Nanobody design against a bacterial acetyltransferase

Target acetyltransferase: MISSSRSGLSPIKLGNNVMVAQNVQIIGGNHAFNRTDLPMMFQGEGKQGPIVIENDVWLGASCIILTGVTIGEGAIIAAGSVVTKSVEPYSIVGGNPAKLIKKRENE

Starting nanobody (both chains are numbered sequentially): QVQLVESGGGLVQSGDSLRLSCTASGRLYDFLAVGWYRQAPGKRRELVADIIMNGRTHYADSVKGRFTISRDNTKDTVYLQMNSLKPEDTAVYYCNAISEDATTDYWGKGTQVTVSS

Predicted complex (target, then binder):
């Protein structure tokens, strides 16, 4: 199940064969969640842009994908990661903020 | 602490088959990805094949159609069936497993595969 919260109007685009583990959050705006006690949110000043998840991506349990990133084809997002920057194809990334752990392709 | 033990390497002729095995001393099914990398002399270590938690597999282009990765979770073992071997497949083959949150990355000691023409 993908859980998505939006405080901006950033599009979310999903490719084919994206595998989503539990409690994945895809976030359209950087400041939306710090104002959840308000009936309306002001548009934040944070980074805004499309979130693109390419084909064959694995999104690990409880990972968080922030606005403006592209997750390349075949990438694996380890459980519990916070993805703040775009991820190259066929990469395994992890941590908060997520960083490259290894590549699944030969260079 | 998990230890990975490879077996099944050896010297074979071009066109032959080998099956590599990697047995984990812990539970293999808890890992995000398990698979095989190889390193030939003077070259960087490269992916051969892996299998992720949901069973999806990925292969390097150079081995697609010739190699098959499979996993037996009841034996905590991952296999690499290598068919139609070529001299360029000559390398040390390493088993690798990475934890679900990617905080732990285990490597075996490697097993030599040598393919003569």
């Amino acid at each position: 199940m993908i859980s998505s919260s939006r405080s901006g109007l950033s599009p979310i685009k999903l490719g084919n064969n994206v595998m989503v583990a539990q409690n994945v959050q895809i976030i359209g705006g950087n400041h939306a969640f710090n104002r959840t006690d308000l009936p309306m949110m002001f548009q934040g000043e944070g980074k805004q842009g499309p979130i693109v998840i390419e084909n064959d991506v694995w999104l690990g349990a409880s990972c968080i994908i922030l606005t403006g990133v592209t997750i390349g084809e075949g990438a694996i997002i380890a459980a519990g990661s916070v993805v703040t920057k775009s991820v190259e194809p066929y990469s395994i990334v992890g941590g908060n903020p997520a960083k490259l752990i290894k590549k699944r392709e030969n260079e | 602490q998990v230890q990975l033990v490879e077996s099944g390497g050896g010297l074979v002729q071009s066109g032959d088959s080998l099956r590599l095995s990697c047995t984990a001393s812990g539970r293999l099914y808890d890992f995000l990805a398990v698979g095989w990398y190889r390193q030939a002399p003077g070259k960087r270590r490269e992916l051969v094949a892996d299998i992720i938690m949901n069973g999806r597999t990925h292969y390097a282009d150079s081995v697609k159609g010739r190699f098959t990765i499979s996993r037996d979770n009841t034996k905590d073992t991952v296999y690499l069936q290598m068919n139609s071997l070529k001299p360029e497949d000559t390398a040390v083959y390493y088993c690798n497993a990475i934890s679900e949150d990617a905080t732990t990355d285990y490597w075996g000691k490697g097993t030599q595969v040598t393919v003569s023409s």

All structures and binding outcomes here are computer predictions, not measurements.

1. L32->S in CDR1 and E100->Q in CDR3 give a candidate that ranks far lower than the parent sequence, here the starting nanobody. In the parent, L32 rests against target I76 and A78, while E100 forms a backbone hydrogen bond with target A79. The candidate has no reliable placement. Serine probably covers the nonpolar patch poorly, but the two effects cannot be separated.

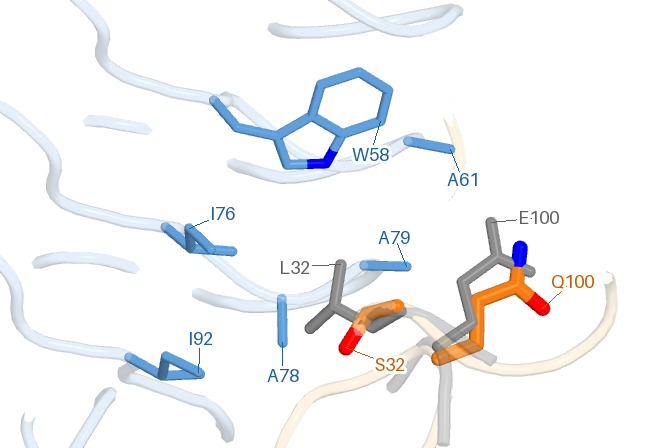
L32->S and E100->Q overlaid on the parent pose near target I76, A78 and A79, with old side chains gray, new ones orange and target residues blue. Throughout, dashed lines are the polar contacts of just the one model drawn; the text follows the consensus of the predictions, so the two can differ.

2. With D50->N in CDR2, the nanobody is predicted to bind much more weakly. D50 forms a salt bridge with target R104, and asparagine keeps nearly the same shape without the charge. This alone leaves the binding pose uncertain, suggesting that the charge pair anchors the interface.

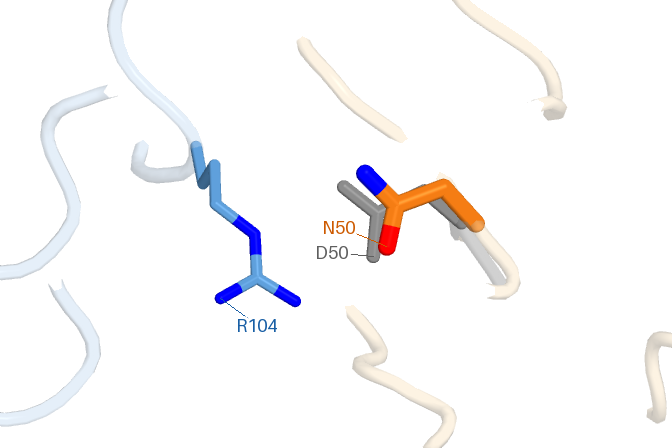
D50->N overlaid on the parent pose beside target R104.

3. The CDR3 mutations N96->G and D101->Y make the modelled interaction much weaker. Binder N96 hydrogen-bonds to target K102, whereas D101 only grazes target A78 and A79. Glycine removes the polar side chain and tyrosine adds bulk at the edge of the site. Either could explain why no dependable complex emerges.

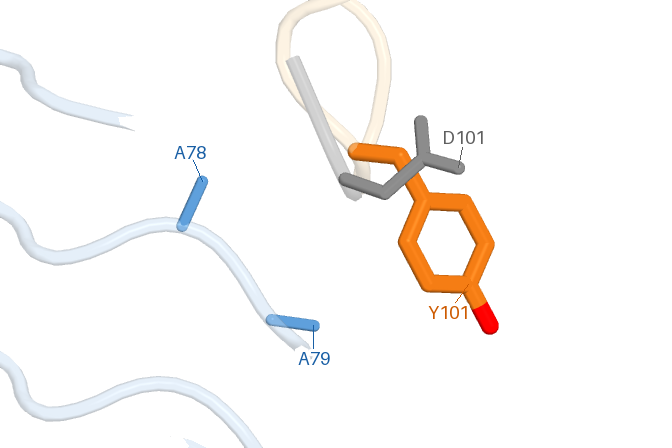
D101->Y with target A78 and A79.

4. Combining R56->I in CDR2 with A102->W in CDR3 ranks far lower. R56 hydrogen-bonds to the backbone of target N17 and lies against M19, while binder A102 just reaches target A78 and I101. An isoleucine side chain cannot donate that bond, and tryptophan may crowd the site, though the pose is too uncertain to tell.

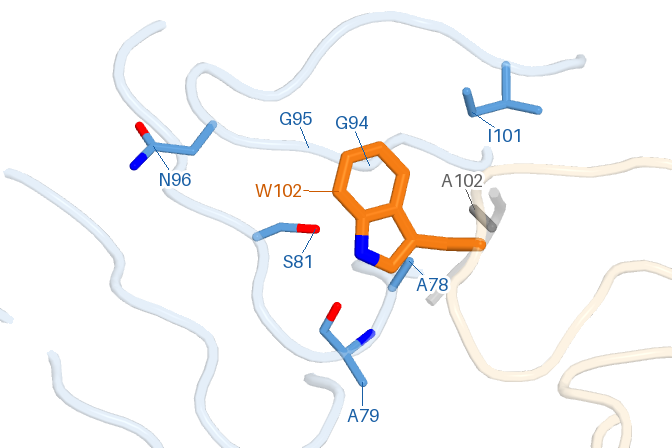
A102->W overlaid on the parent pose near target A78, A79 and I101.

5. A candidate carrying I98->D and E100->R, both in CDR3, is predicted to bind far more weakly. In the parent, I98 makes a hydrophobic contact with target I101 and E100 pairs with the backbone of target A79. The candidate finds no clear position, perhaps because aspartate is costly to bury against isoleucine, although the charge reversal at 100 may also contribute.

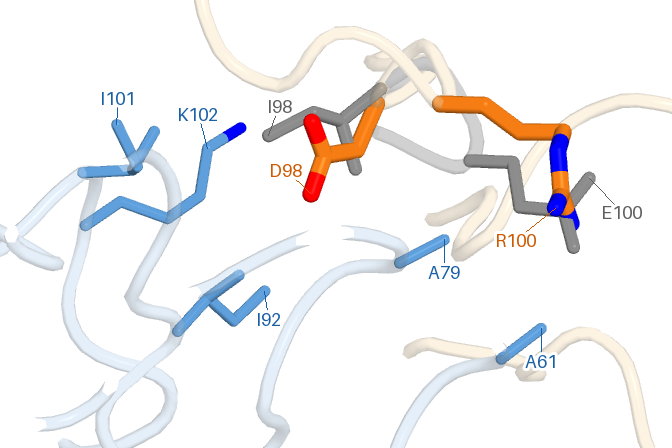
I98->D and E100->R overlaid on the parent pose near target A79, I92, I101 and K102.

6. After A33->V in CDR1, the modelled interaction gets stronger. Alanine has no consistent contact, but valine's extra methyl groups reach target I76 and I92, plausibly filling a small hydrophobic gap. Elsewhere, binder I98 gains contact with target K102, and E100 loses its packing against target A79 while keeping the backbone bond. V33 enters the parent sequence.

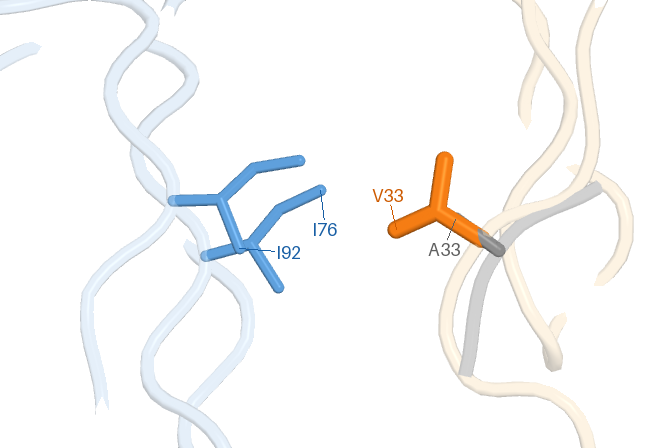
A33->V with target I76 and I92.

7. R56->L in CDR2 and E100->I in CDR3 together rank lower than the new parent. Leucine touches target N17 and D56 but gives up arginine's hydrogen bond to N17 and its contact with M19. I100 loses the backbone bond to target A79. Although framework Y37 gains a hydrogen bond to target K102, binder L32 and V33 both lose hydrophobic contacts, so the cost appears to be spread across the interface.

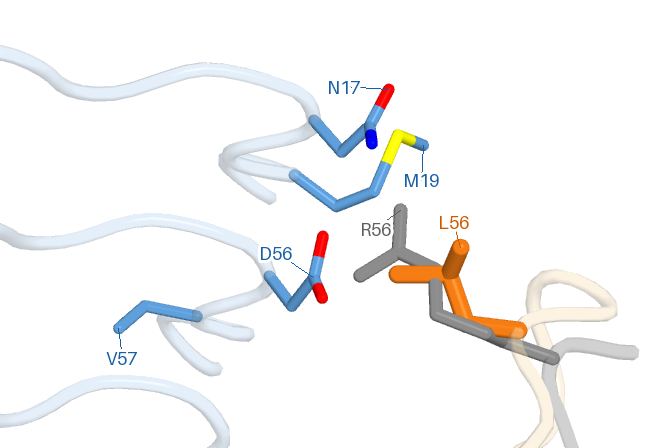
R56->L with target N17, M19, D56 and V57.

8. With N54->R and H58->Y in CDR2, predicted binding is much weaker. N54 lies against target W58, and binder H58 contacts target Y90 and R104, hydrogen-bonding to the latter's backbone. Both replacements are larger and may not fit, but there is no trustworthy pose to show which matters.

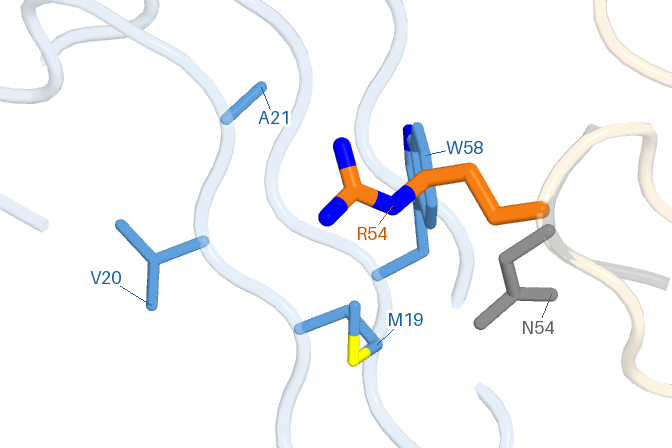
N54->R overlaid on the parent pose near target M19 and W58.

9. N54->S in CDR2, paired with D101->G in CDR3, ranks far lower. The parent's contacts here are modest: N54 touches target W58, and D101 skims target A78 and A79. They do not readily explain why the candidate loses a defined pose, though glycine might make CDR3 too flexible.

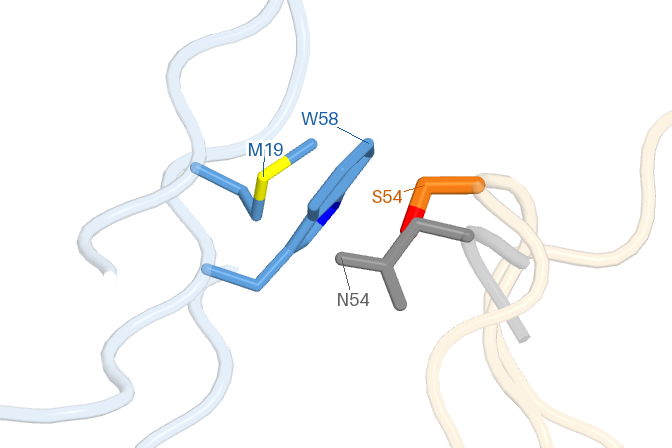
N54->S with target M19 and W58.

10. Mutations I52->H in CDR2 and E100->Q in CDR3 greatly weaken the modelled interaction. I52 sits against target W58 and I76, where a rigid histidine ring may fit poorly. Glutamine could in principle keep the backbone bond from E100 to target A79, but without a settled complex neither mutation can be cleared.

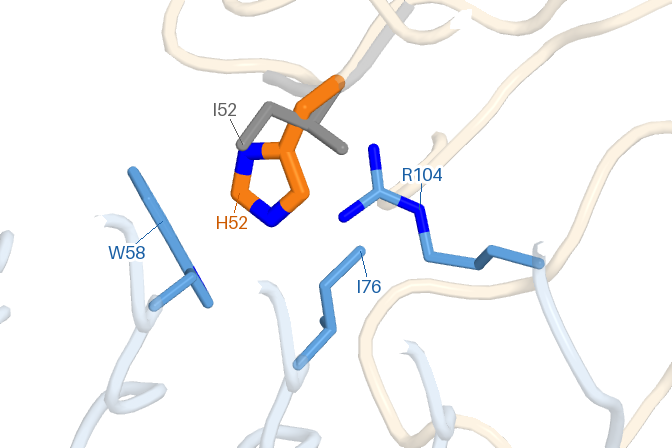
I52->H overlaid on the parent pose near target W58, I76 and R104.

11. The candidate with L32->K in CDR1 and N96->Y in CDR3 is predicted to bind much more weakly. Lysine brings a charge to the nonpolar patch that L32 covers, formed by target W58, I76 and A78. Tyrosine replaces the compact amide that bonds to target K102. Both are plausible reasons why the nanobody cannot be placed reliably.

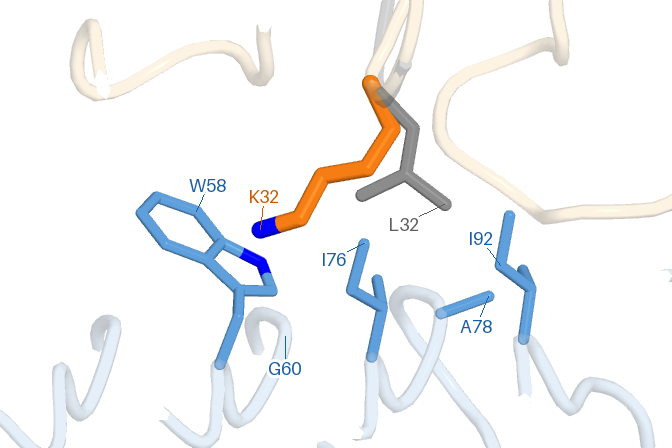
L32->K overlaid on the parent pose near target W58, I76 and A78.

12. When L32->K is combined with I52->T in CDR2, the candidate again ranks far lower. Both parent residues contact target W58 and I76, and the candidate has no well-defined position. The repeated result casts suspicion on lysine at 32, although it is never tested alone.

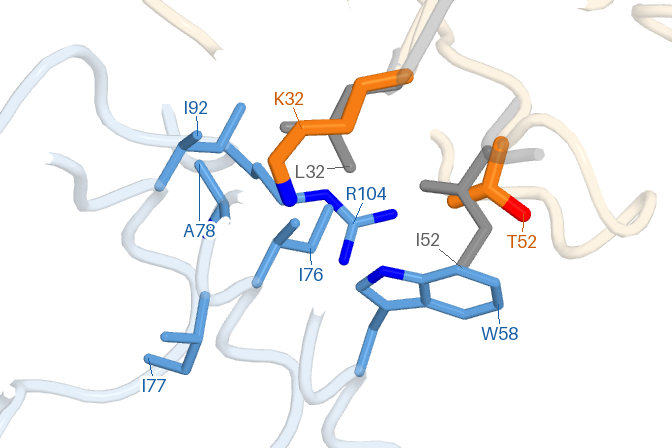
L32->K and I52->T overlaid on the parent pose near target W58, I76 and A78.

13. D101->T and D105->E in CDR3 yield a nanobody predicted to bind more tightly. T101 stays at the fringe of target A78 and A79, and E105 keeps the salt bridge to target K102 with a longer side chain. Binder Y37 gains a hydrogen bond to that lysine, and E100 and A102 settle against target A79 and I101 respectively, while V33 loses its contacts. A small shift of CDR3 may explain the gain. Both mutations are carried forward.

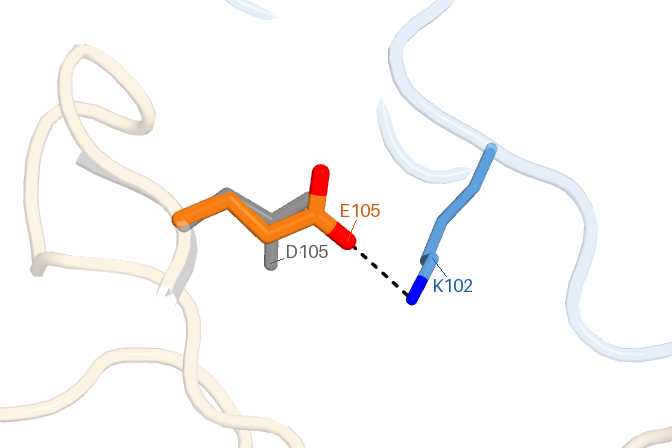
D105->E with target K102.

14. With N54->P in CDR2 and I98->L in CDR3, the modelled interaction gets stronger. Proline keeps asparagine's contacts with target M19 and W58 and may stiffen the loop. Where I98 touches only target K102, leucine also reaches I92 and I101, suggesting a better fit to these strand residues. Binder T101 gains contact with target A79, while R56 loses a bond to the target D56 backbone and A102 leaves target I101. Both mutations join the parent sequence, their separate contributions unknown.

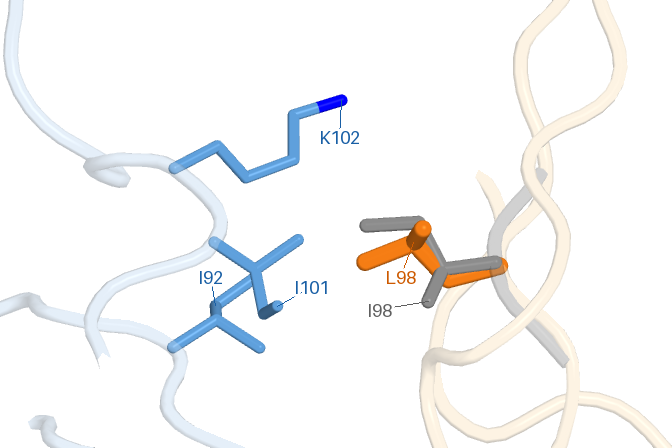
I98->L with target I92, I101 and K102.

15. L32->I in CDR1 plus L98->R in CDR3 ranks far lower. Arginine puts a positive charge where leucine meets target I92, I101 and the already positive K102. That is a likely reason for the unresolved pose, although isoleucine's different branching could also disturb the fit of position 32 against target I76 and A78.

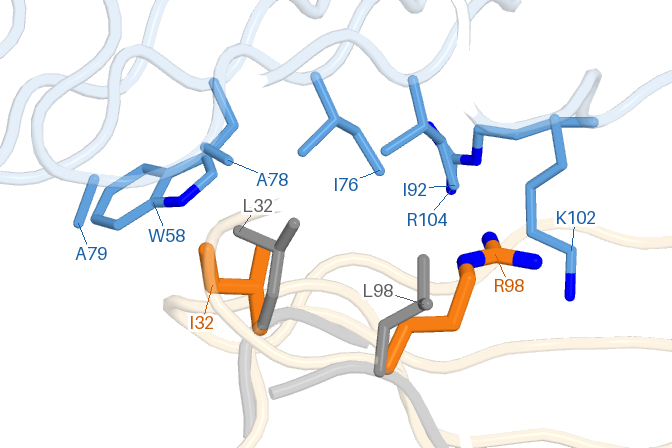
L32->I and L98->R overlaid on the parent pose near target I76, A78, I92 and K102.

16. Introducing D50->W and H58->F in CDR2 makes the modelled interaction much weaker. Tryptophan spreads over target I76, I92, K102 and R104 but forfeits the salt bridge to R104. Phenylalanine still touches target R104, without histidine's bond to its backbone or the contact with Y90. Framework L47 also loses its backbone bond to target N106. Added nonpolar contact seems unable to replace these polar interactions.

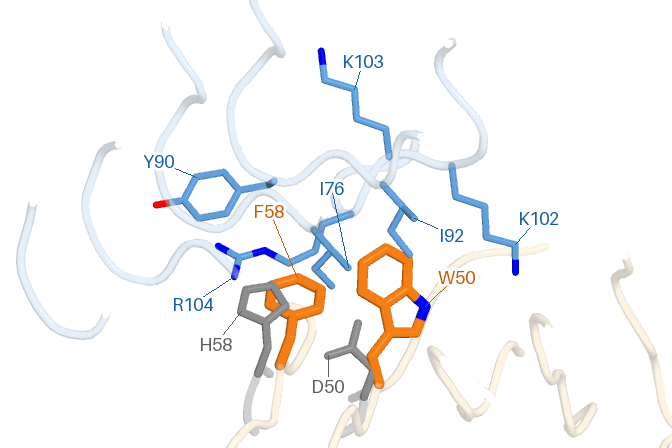
D50->W and H58->F with target I76, Y90, I92, K102 and R104.

17. The CDR2 pair D50->A and R56->V is predicted to bind far more weakly. Alanine removes the charge facing target R104, and valine shortens a side chain that lies along target N17 and M19. No convincing pose remains. Given the result of D50->N, losing the salt bridge may be explanation enough.

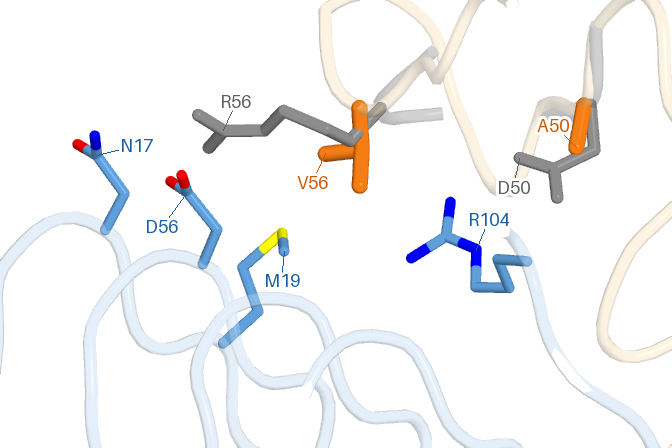
D50->A and R56->V overlaid on the parent pose near target N17, M19, D56 and R104.

18. A candidate with R56->K in CDR2 and N96->S in CDR3 ranks lower. Lysine keeps the contact with target M19, loses N17 and forms a salt bridge with target D56. Serine hardly reaches target K102, so asparagine's hydrogen bond disappears. Binder L98 and T101 also lose contact with target K102 and A79 respectively. The new charge pair apparently does not offset these losses.

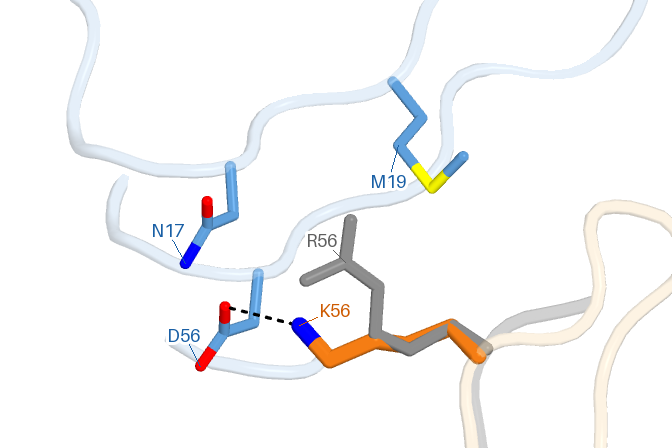
R56->K with target N17, M19 and D56.

19. With L28->I in CDR1 and I52->D in CDR2, the nanobody is predicted to bind more tightly. Position 28 has no stable target contact before or after. I52 lies against target M19, W58 and I76, whereas aspartate only brushes the last two, so direct contacts do not explain the gain. It may be indirect: binder V33 regains target I76, and R56 contacts target D56 and bonds to its backbone, although Y37 loses packing against target K102. Both mutations are kept.

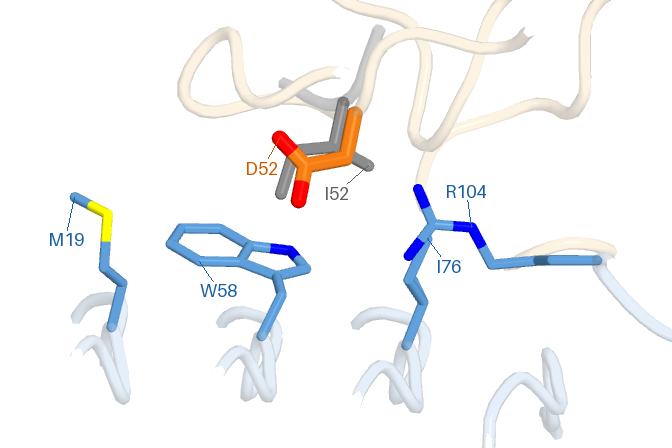
I52->D with target M19, W58, I76 and R104.

Candidate 19 is the best design overall and ranks far higher than the start. It carries L28->I, A33->V, I52->D, N54->P, I98->L, D101->T and D105->E.

Final sequence: QVQLVESGGGLVQSGDSLRLSCTASGRIYDFLVVGWYRQAPGKRRELVADIDMPGRTHYADSVKGRFTISRDNTKDTVYLQMNSLKPEDTAVYYCNALSETATTEYWGKGTQVTVSS

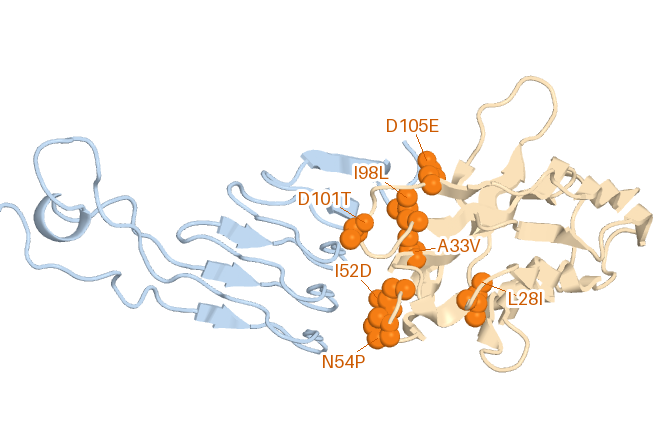
The whole final complex, with the target pale blue, the binder pale orange and side chains that differ from the start as orange spheres.

The predictions favor a binder that gives target R104 and K102 well-matched polar partners. The clearest need is a negative charge at binder position 50, facing R104, with H58 bonding to that arginine's backbone and framework L47 alongside. For target K102, the favored arrangement is a glutamate at 105 with hydrogen bonds from binder N96 and Y37.

On the nonpolar surface, the predictions favor modest aliphatic side chains: L32 and V33 near target I76, and L98 across target I92 and I101. Only V33 is shown to help on its own. Around these, binder P54 covers target M19 and W58, R56 bonds to the backbone of target N17, D56 and V57, and E100 pairs with the backbone of target A79. Position 52 need not be hydrophobic, since aspartate is accepted there alongside I28.

The predictions argue most directly against removing the charge at 50. On the weaker evidence of paired mutations, they also disfavor polar or charged residues at 32, either charge at 98, larger rings at 58, and the tested replacements of binder R56, N96 and E100.